# Reshaping a two-helix interface, one candidate at a time

The target was a hemerythrin-like domain-containing protein from Carboxydothermus, and the binder was a 68-residue miniprotein.

Target sequence: MANCTEVMVKEHELILRMLDILETGADKLSRGEFVPPEVFTGAVIFIREFADRFHHGKEEDVFFPALYEAGMPEENSPQELLNLEHKLGRRFVGRLDEAAEQYMDGDDGAIPAVVEAARDYVRLLRQHILKENEGLFPVAERLMSDSLKERVNQNYAEVERERFPEDTVLRFTQLVERFEHLLDIKKN

Starting binder, our first template: MERLREFVKELIEEYGGSKSARYIRLFLSDPEVVLIFLIENSSNPEEVEERMIKMVKNTVKILYKFFD

Every structure and every effect on binding described here was computed, so treat them as reasonable guesses from a model and not as laboratory results.

## 1. Alanine in place of Lys54

The first candidate carried one substitution in the binder's third helix, alanine in place of Lys54. The predicted effect was close to neutral, and the template stayed as it was. Lys54 had packed against the target's Asn76, and the shorter alanine hardly reached it. Asn76 is uncharged, so the lysine's charge had no partner there, which may be why losing it cost so little.

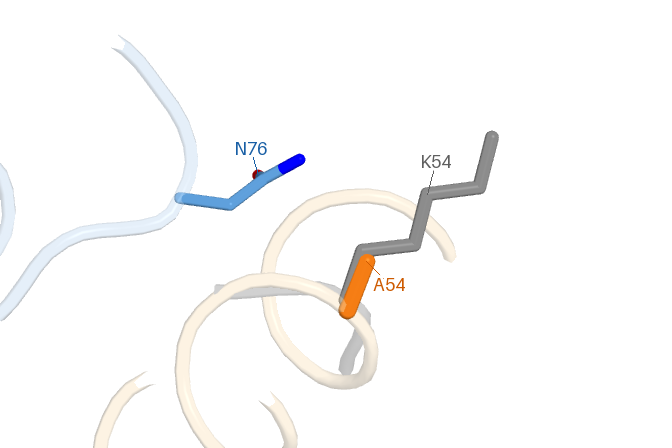
Alanine in place of Lys54, with the old side chain in gray, the new one in orange and the target's Asn76 in blue. Only one of the repeated predictions is pictured each time, with dashes for its possible hydrogen bonds; the text counts only contacts that most of the models share.

## 2. Leucine in place of Met55 and of Phe67

Next came two substitutions in the third helix: leucine in place of Met55 and leucine in place of Phe67. Together they gave a clear predicted gain, and this pair became the new template. Met55 had packed on the target's Asn76, Glu80, Leu81 and Leu84; Leu55 gave up Leu84 and picked up Ser77. Leu67 kept Gly135, Pro138 and Val139 but lost Arg142. Both positions stayed hydrophobic, yet the contacts don't show why the pair did better, or which half mattered.

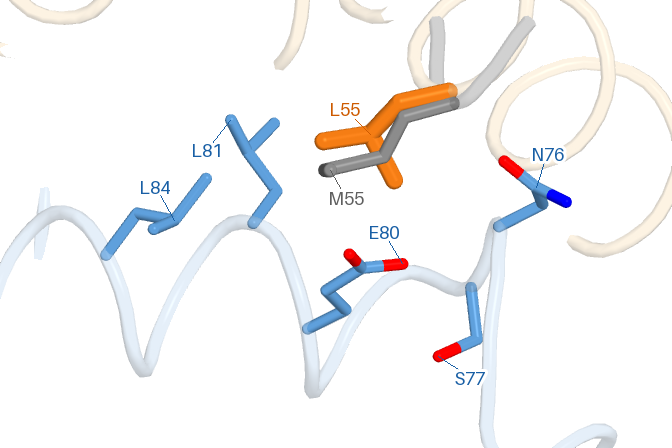
Leucine in place of Met55, near the target's Asn76, Ser77, Glu80, Leu81 and Leu84.

## 3. Tyrosine in place of Ile62

Further along the same helix, tyrosine took the place of Ile62. Computed binding went down sharply, so the template was kept. Ile62 had sat against the target's Met72, Pro73, Ser77 and Pro78. Tyr62 still touched all of these but Ser77, and nearby the binder's Thr59 lost its side-chain hydrogen bond to the backbone of Ser77. Tyrosine is bulkier and carries a polar hydroxyl, which probably suited this largely nonpolar patch less well.

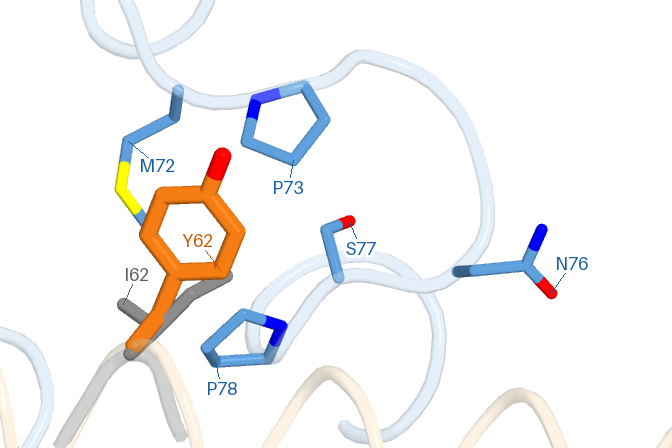
Tyrosine in place of Ile62, with the target's Met72, Pro73, Asn76, Ser77 and Pro78.

## 4. Isoleucine in place of Phe66, arginine in place of Leu67

This candidate changed two neighbors near the end of the third helix: isoleucine in place of Phe66 and arginine in place of Leu67. It brought a predicted loss, and the template held. Ile66 kept the contacts of Phe66 with the target's Val139 and Leu143. Arg67 kept Val139 and formed a side-chain hydrogen bond to the backbone of Glu134, but gave up Gly135 and Pro138. A charged side chain on a mostly nonpolar surface may be the reason, though the two changes were never separated.

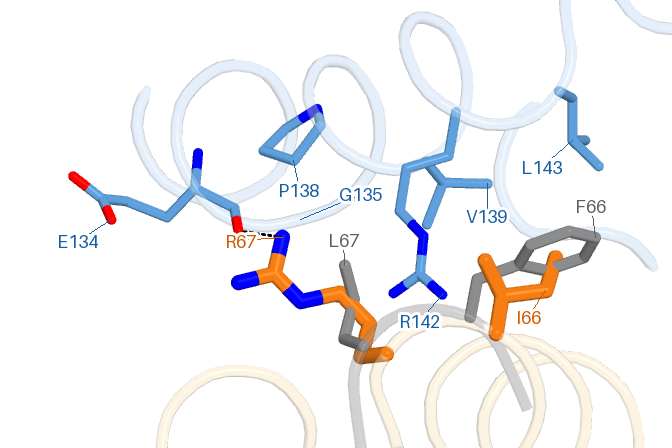
Arginine in place of Leu67 and isoleucine in place of Phe66, near the target's Glu134, Gly135, Pro138, Val139, Arg142 and Leu143.

## 5. Tyrosine in place of Asp30, glutamine in place of Leu55

Here one substitution fell on each binding helix: tyrosine in place of Asp30 in the second, glutamine in place of Leu55 in the third. The pair was expected to reduce affinity greatly, and the template was unchanged. Asp30 had only grazed the target's Arg123 and Gln127, whereas Tyr30 packed on Arg123 and Leu124. Gln55 made side-chain hydrogen bonds to the backbone of Asn76 and Ser77 but lost its packing on Glu80. Placing a polar group beside Leu81 may have hurt, but we can't assign the loss to either change.

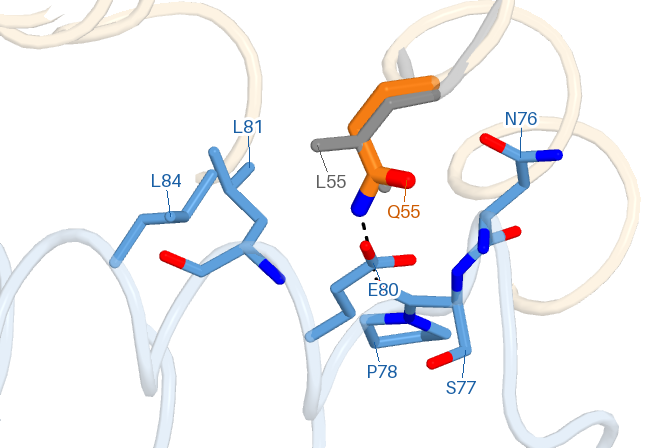
Glutamine in place of Leu55, with the target's Asn76, Ser77, Pro78, Glu80, Leu81 and Leu84.

## 6. Aspartate in place of Glu40

In the second helix, aspartate replaced Glu40. The predicted effect was negative, and the template carried on. Glu40 had formed a salt bridge with the target's Arg91, while Asp40 held no steady contact with the target. The charge was the same, but aspartate is shorter, so it probably could not reach.

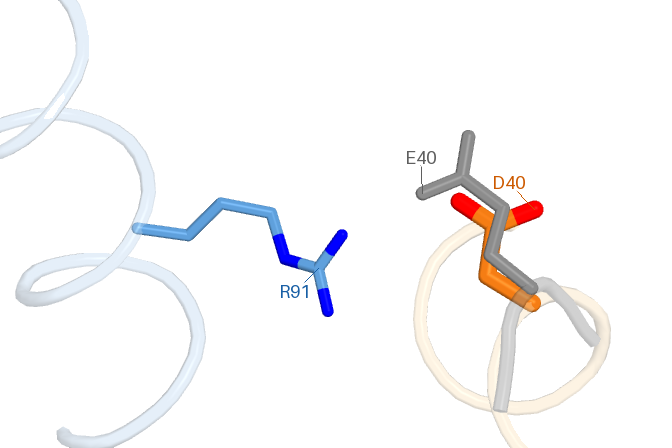
Aspartate in place of Glu40, opposite the target's Arg91.

## 7. Threonine in place of Asp30

We returned to position 30 with a single substitution, threonine in place of Asp30. There was a large predicted gain, and Thr30 entered the template. Asp30 had been in marginal contact with Arg123 and Gln127; Thr30 hydrogen-bonded to the target's Glu85 and Lys131 and packed on both. A neutral polar side chain can pair with either charge, whereas aspartate would be repelled by Glu85. That is a likely reason, and the gain came even though Leu63 and Leu67 each lost a contact.

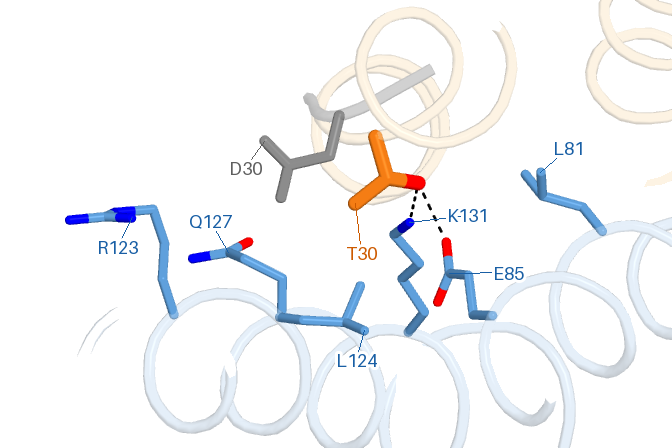
Threonine in place of Asp30, among the target's Leu81, Glu85, Arg123, Leu124, Gln127 and Lys131.

## 8. Isoleucine in place of Val33, serine in place of Leu55

This candidate paired isoleucine in place of Val33 with serine in place of Leu55. Computed binding dropped steeply, and the template remained. Val33 had packed on the target's Leu88, which Ile33 only brushed. Ser55 hydrogen-bonded to Glu80 and still touched Leu81, but no longer packed on Asn76 or Ser77. Serine is small and polar, so it probably covered less of this surface; how much Ile33 added is unknown.

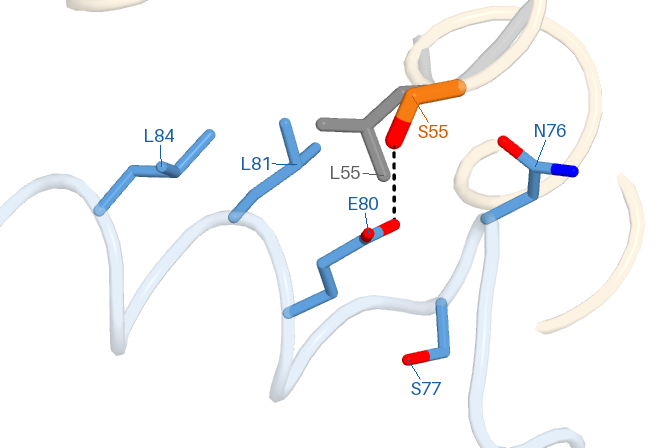
Serine in place of Leu55, near the target's Asn76, Ser77, Glu80, Leu81 and Leu84.

## 9. Isoleucine in place of Val34 and of Thr59

Two isoleucines came next, one in place of Val34 in the second helix and one in place of Thr59 in the third. Predicted affinity barely moved, and the template was retained. Ile34 kept the target's Leu84 and added Glu85 and Leu88. Ile59 added Leu81 but lost the side-chain hydrogen bond of Thr59 to the backbone of Ser77. Extra nonpolar contact may have offset the lost hydrogen bond.

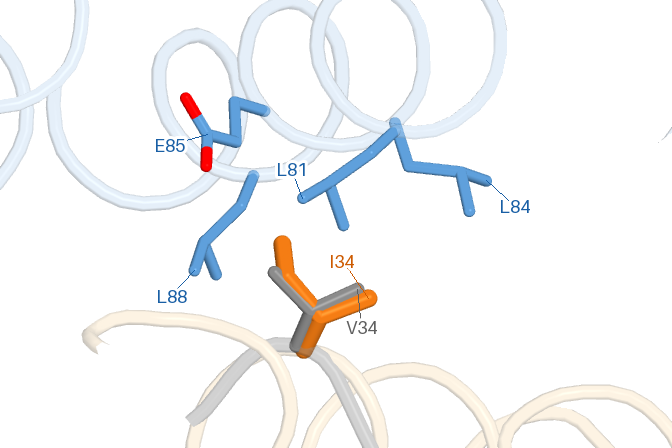
Isoleucine in place of Val34, with the target's Leu81, Leu84, Glu85 and Leu88.

## 10. Lysine in place of Glu40, methionine in place of Leu55

The substitutions here were lysine in place of Glu40 and methionine in place of Leu55, the latter restoring the starting residue. A severe predicted loss followed, and the template stood. Lys40 had no steady contact with the target, so the salt bridge to Arg91 was gone. Met55 regained Leu84 but lost Ser77. Lysine and Arg91 are both positive, so repulsion is a plausible cause, although the methionine may have contributed.

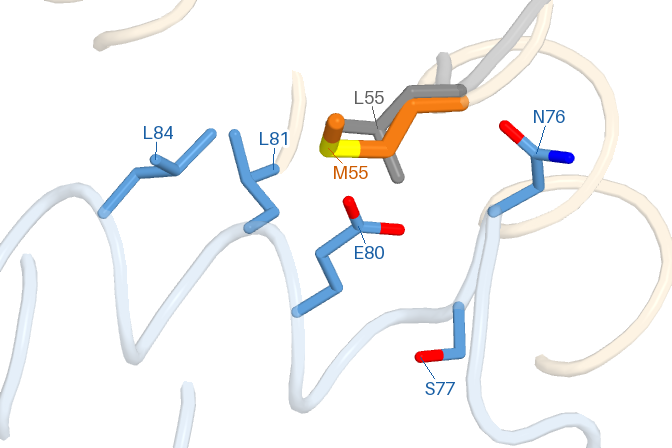
Methionine in place of Leu55, beside the target's Asn76, Ser77, Glu80, Leu81 and Leu84.

## 11. Tryptophan in place of Leu63

In the third helix, tryptophan took the place of Leu63. This was expected to reduce affinity strongly, leaving the template as before. Leu63 had just grazed the target's Pro78, while Trp63 packed on Gly135. Around it, the binder's Phe27 lost contact with Leu82, and Thr59 lost its hydrogen bond to the backbone of Ser77. Tryptophan is much larger than leucine, and its bulk may have disturbed these neighbors.

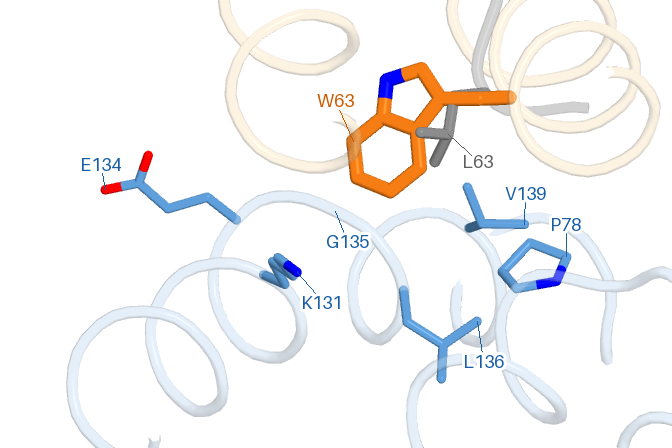
Tryptophan in place of Leu63, with the target's Pro78, Lys131, Glu134, Gly135, Leu136 and Val139.

## 12. Leucine in place of Ser29, lysine in place of Thr30

Two adjacent residues of the second helix changed: leucine in place of Ser29 and lysine in place of Thr30. The predicted effect was strongly negative, and the template did not change. Both Ser29 and Leu29 made only marginal contact, near Gln127. Lys30, however, held no steady contact, so the hydrogen bonds of Thr30 to the target's Glu85 and Lys131 disappeared. Like charge against Lys131 may explain part of this, with the share of Leu29 unresolved.

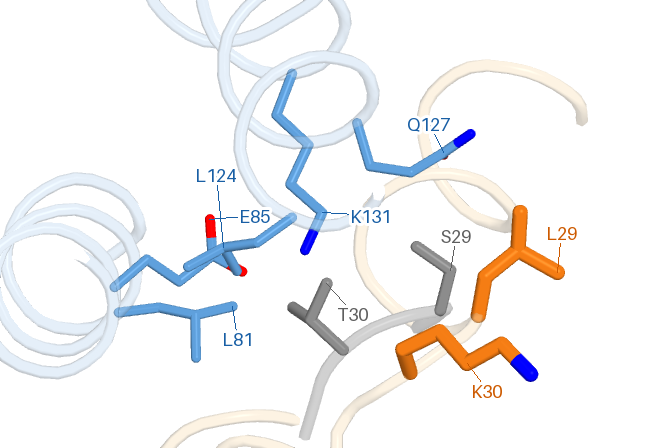
Lysine in place of Thr30 and leucine in place of Ser29, near the target's Leu81, Glu85, Leu124, Gln127 and Lys131.

## 13. Asparagine in place of Leu63, isoleucine in place of Leu67

This third-helix pair put asparagine in place of Leu63 and isoleucine in place of Leu67. Computed binding went down by a large margin, so the template was kept. Asn63 made only glancing contact with the target's Pro78 and Gly135. Leu67 had packed on Gly135 and Val139; Ile67 lost Val139 and only skimmed Glu134, Gly135 and Arg142. Polar asparagine probably suited its nonpolar neighbors poorly, but the two effects can't be told apart.

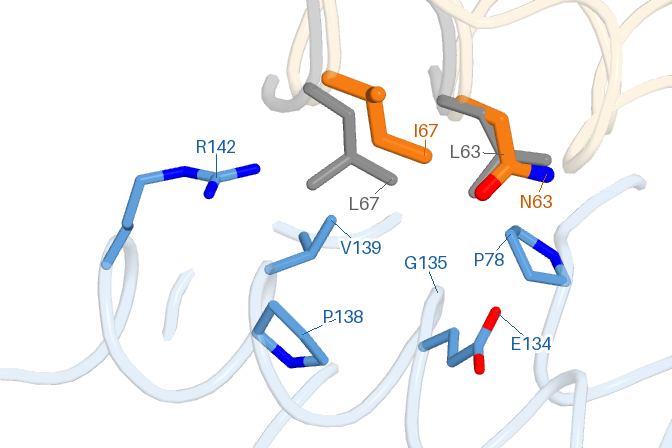
Isoleucine in place of Leu67 and asparagine in place of Leu63, with the target's Pro78, Glu134, Gly135, Pro138, Val139 and Arg142.

## 14. Glycine in place of Val34, proline in place of Phe66

The next candidate had glycine in place of Val34 and proline in place of Phe66. It suffered a heavy predicted loss, and the template continued. Val34 had packed on the target's Leu84; Phe66 had packed on Val139 and Leu143, with a hydrogen bond from its own backbone to Arg142. The model could place neither new residue reliably. Glycine and proline both tend to weaken helices, a likely reason for that uncertainty.

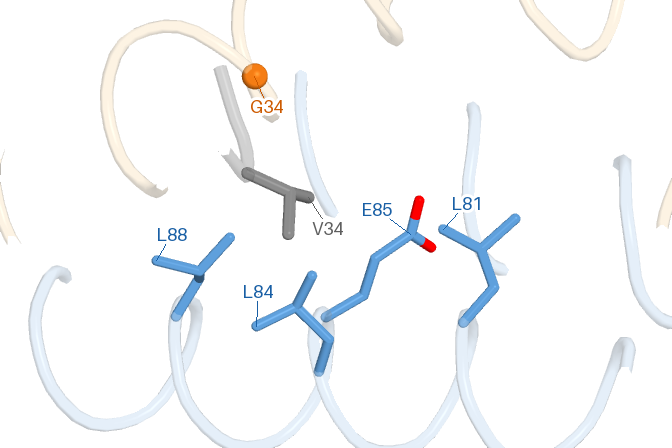
Glycine in place of Val34, near the target's Leu81, Leu84, Glu85 and Leu88.

## 15. Proline in place of Phe27, alanine in place of Val34

Both substitutions lay in the second helix: proline in place of Phe27 and alanine in place of Val34. A very large drop in predicted affinity left the template in place. Phe27 had packed on the target's Pro78, Leu82 and Lys131, whereas Pro27 scarcely met Leu81 and Lys131. Ala34 swapped Leu84 for Phe92. Proline disfavors a helix and lacks the aromatic ring, so it may have done most of the damage, but the pair was not split.

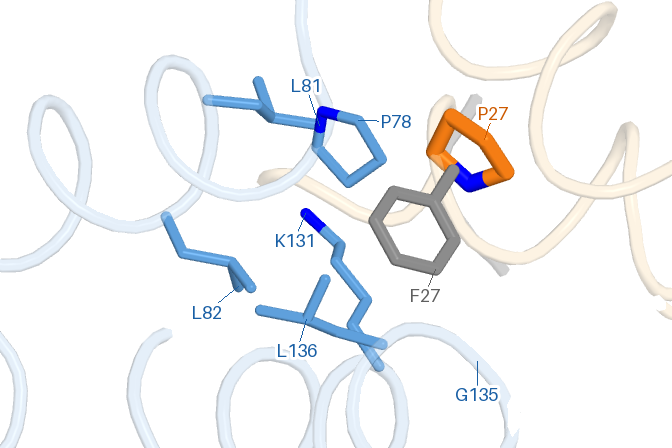
Proline in place of Phe27, with the target's Pro78, Leu81, Leu82, Lys131, Gly135 and Leu136.

## 16. Valine in place of Tyr23, glutamine in place of Phe66

Here valine replaced Tyr23 in the second helix and glutamine replaced Phe66 in the third. The pair was expected to enhance affinity, a clear step up, and it became the template. Val23 still packed on the target's Glu134. Gln66 kept Val139 and the backbone hydrogen bond to Arg142 but lost Leu143. Elsewhere, Leu63 now packed on Pro78 and Leu67 on Pro138. Those contacts may have helped, but neither substitution can claim the gain alone.

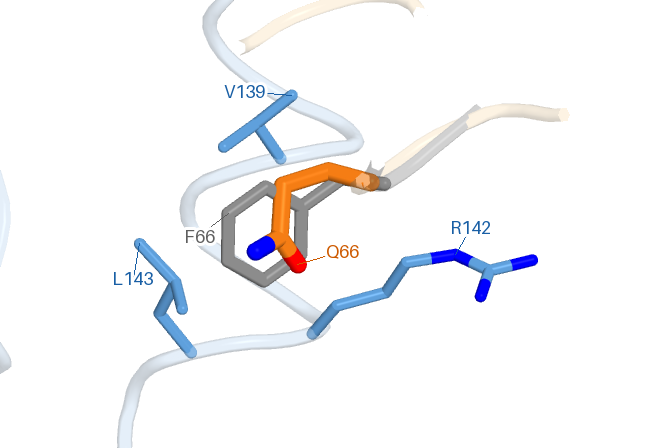
Glutamine in place of Phe66, with the target's Val139, Arg142 and Leu143.

## 17. Arginine in place of Leu26, isoleucine in place of Thr59

This candidate combined arginine in place of Leu26 with isoleucine in place of Thr59. The predicted change was negligible, and the template stayed. Arg26 kept the target's Leu130 and gained a salt bridge with Glu134, but lost its packing on Lys131. Ile59 reached Leu81 and again gave up the hydrogen bond to the backbone of Ser77. The new salt bridge was perhaps balanced by the contacts lost, including the hydrogen bond of Ser29 to Gln127.

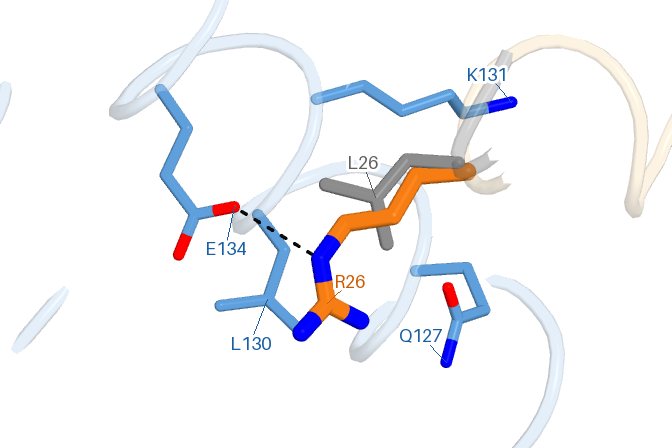
Arginine in place of Leu26, near the target's Gln127, Leu130, Lys131 and Glu134.

## The design that came through

The best design overall was the template from candidate 16, with a large predicted gain over the starting binder. It carried valine at 23, threonine at 30, leucine at 55 and 67, and glutamine at 66.

Final binder: MERLREFVKELIEEYGGSKSARVIRLFLSTPEVVLIFLIENSSNPEEVEERMIKLVKNTVKILYKQLD

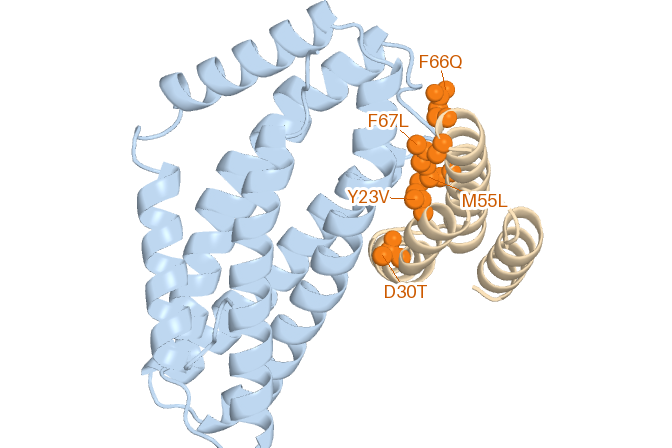
The whole final complex, with the target in pale blue, the binder in pale orange and the side chains that differ from the start as orange spheres.

## What this target wants from a binder

The clearest lessons come from substitutions tried alone. At position 30, the predictions favor threonine, small, neutral and polar, between the target's Glu85 and Lys131. At 40 they favor glutamate, long enough to reach Arg91; aspartate did worse, and lysine failed in a pair. At 62 they favor isoleucine over tyrosine against Met72, Pro73 and Pro78, and at 63 leucine over tryptophan.

Other lessons rest on pairs and deserve more caution. Leucine at 55 is favored beside Asn76, Ser77, Glu80 and Leu81, since every candidate replacing it with glutamine, serine or methionine fell sharply, always with a second change. Leucine at 67 also looks best near Pro138 and Val139, where arginine and isoleucine each appeared in losing pairs. Position 66 seems to accept glutamine, and 23 valine.

Some positions appear forgiving. Lys54 could be trimmed at little predicted cost, while isoleucine at 34 or 59 and arginine at 26 came through in neutral pairs. What the predictions advise against is glycine or proline within the binding helices, positive charge facing Arg91 or Lys131, and extra bulk at 62 or 63.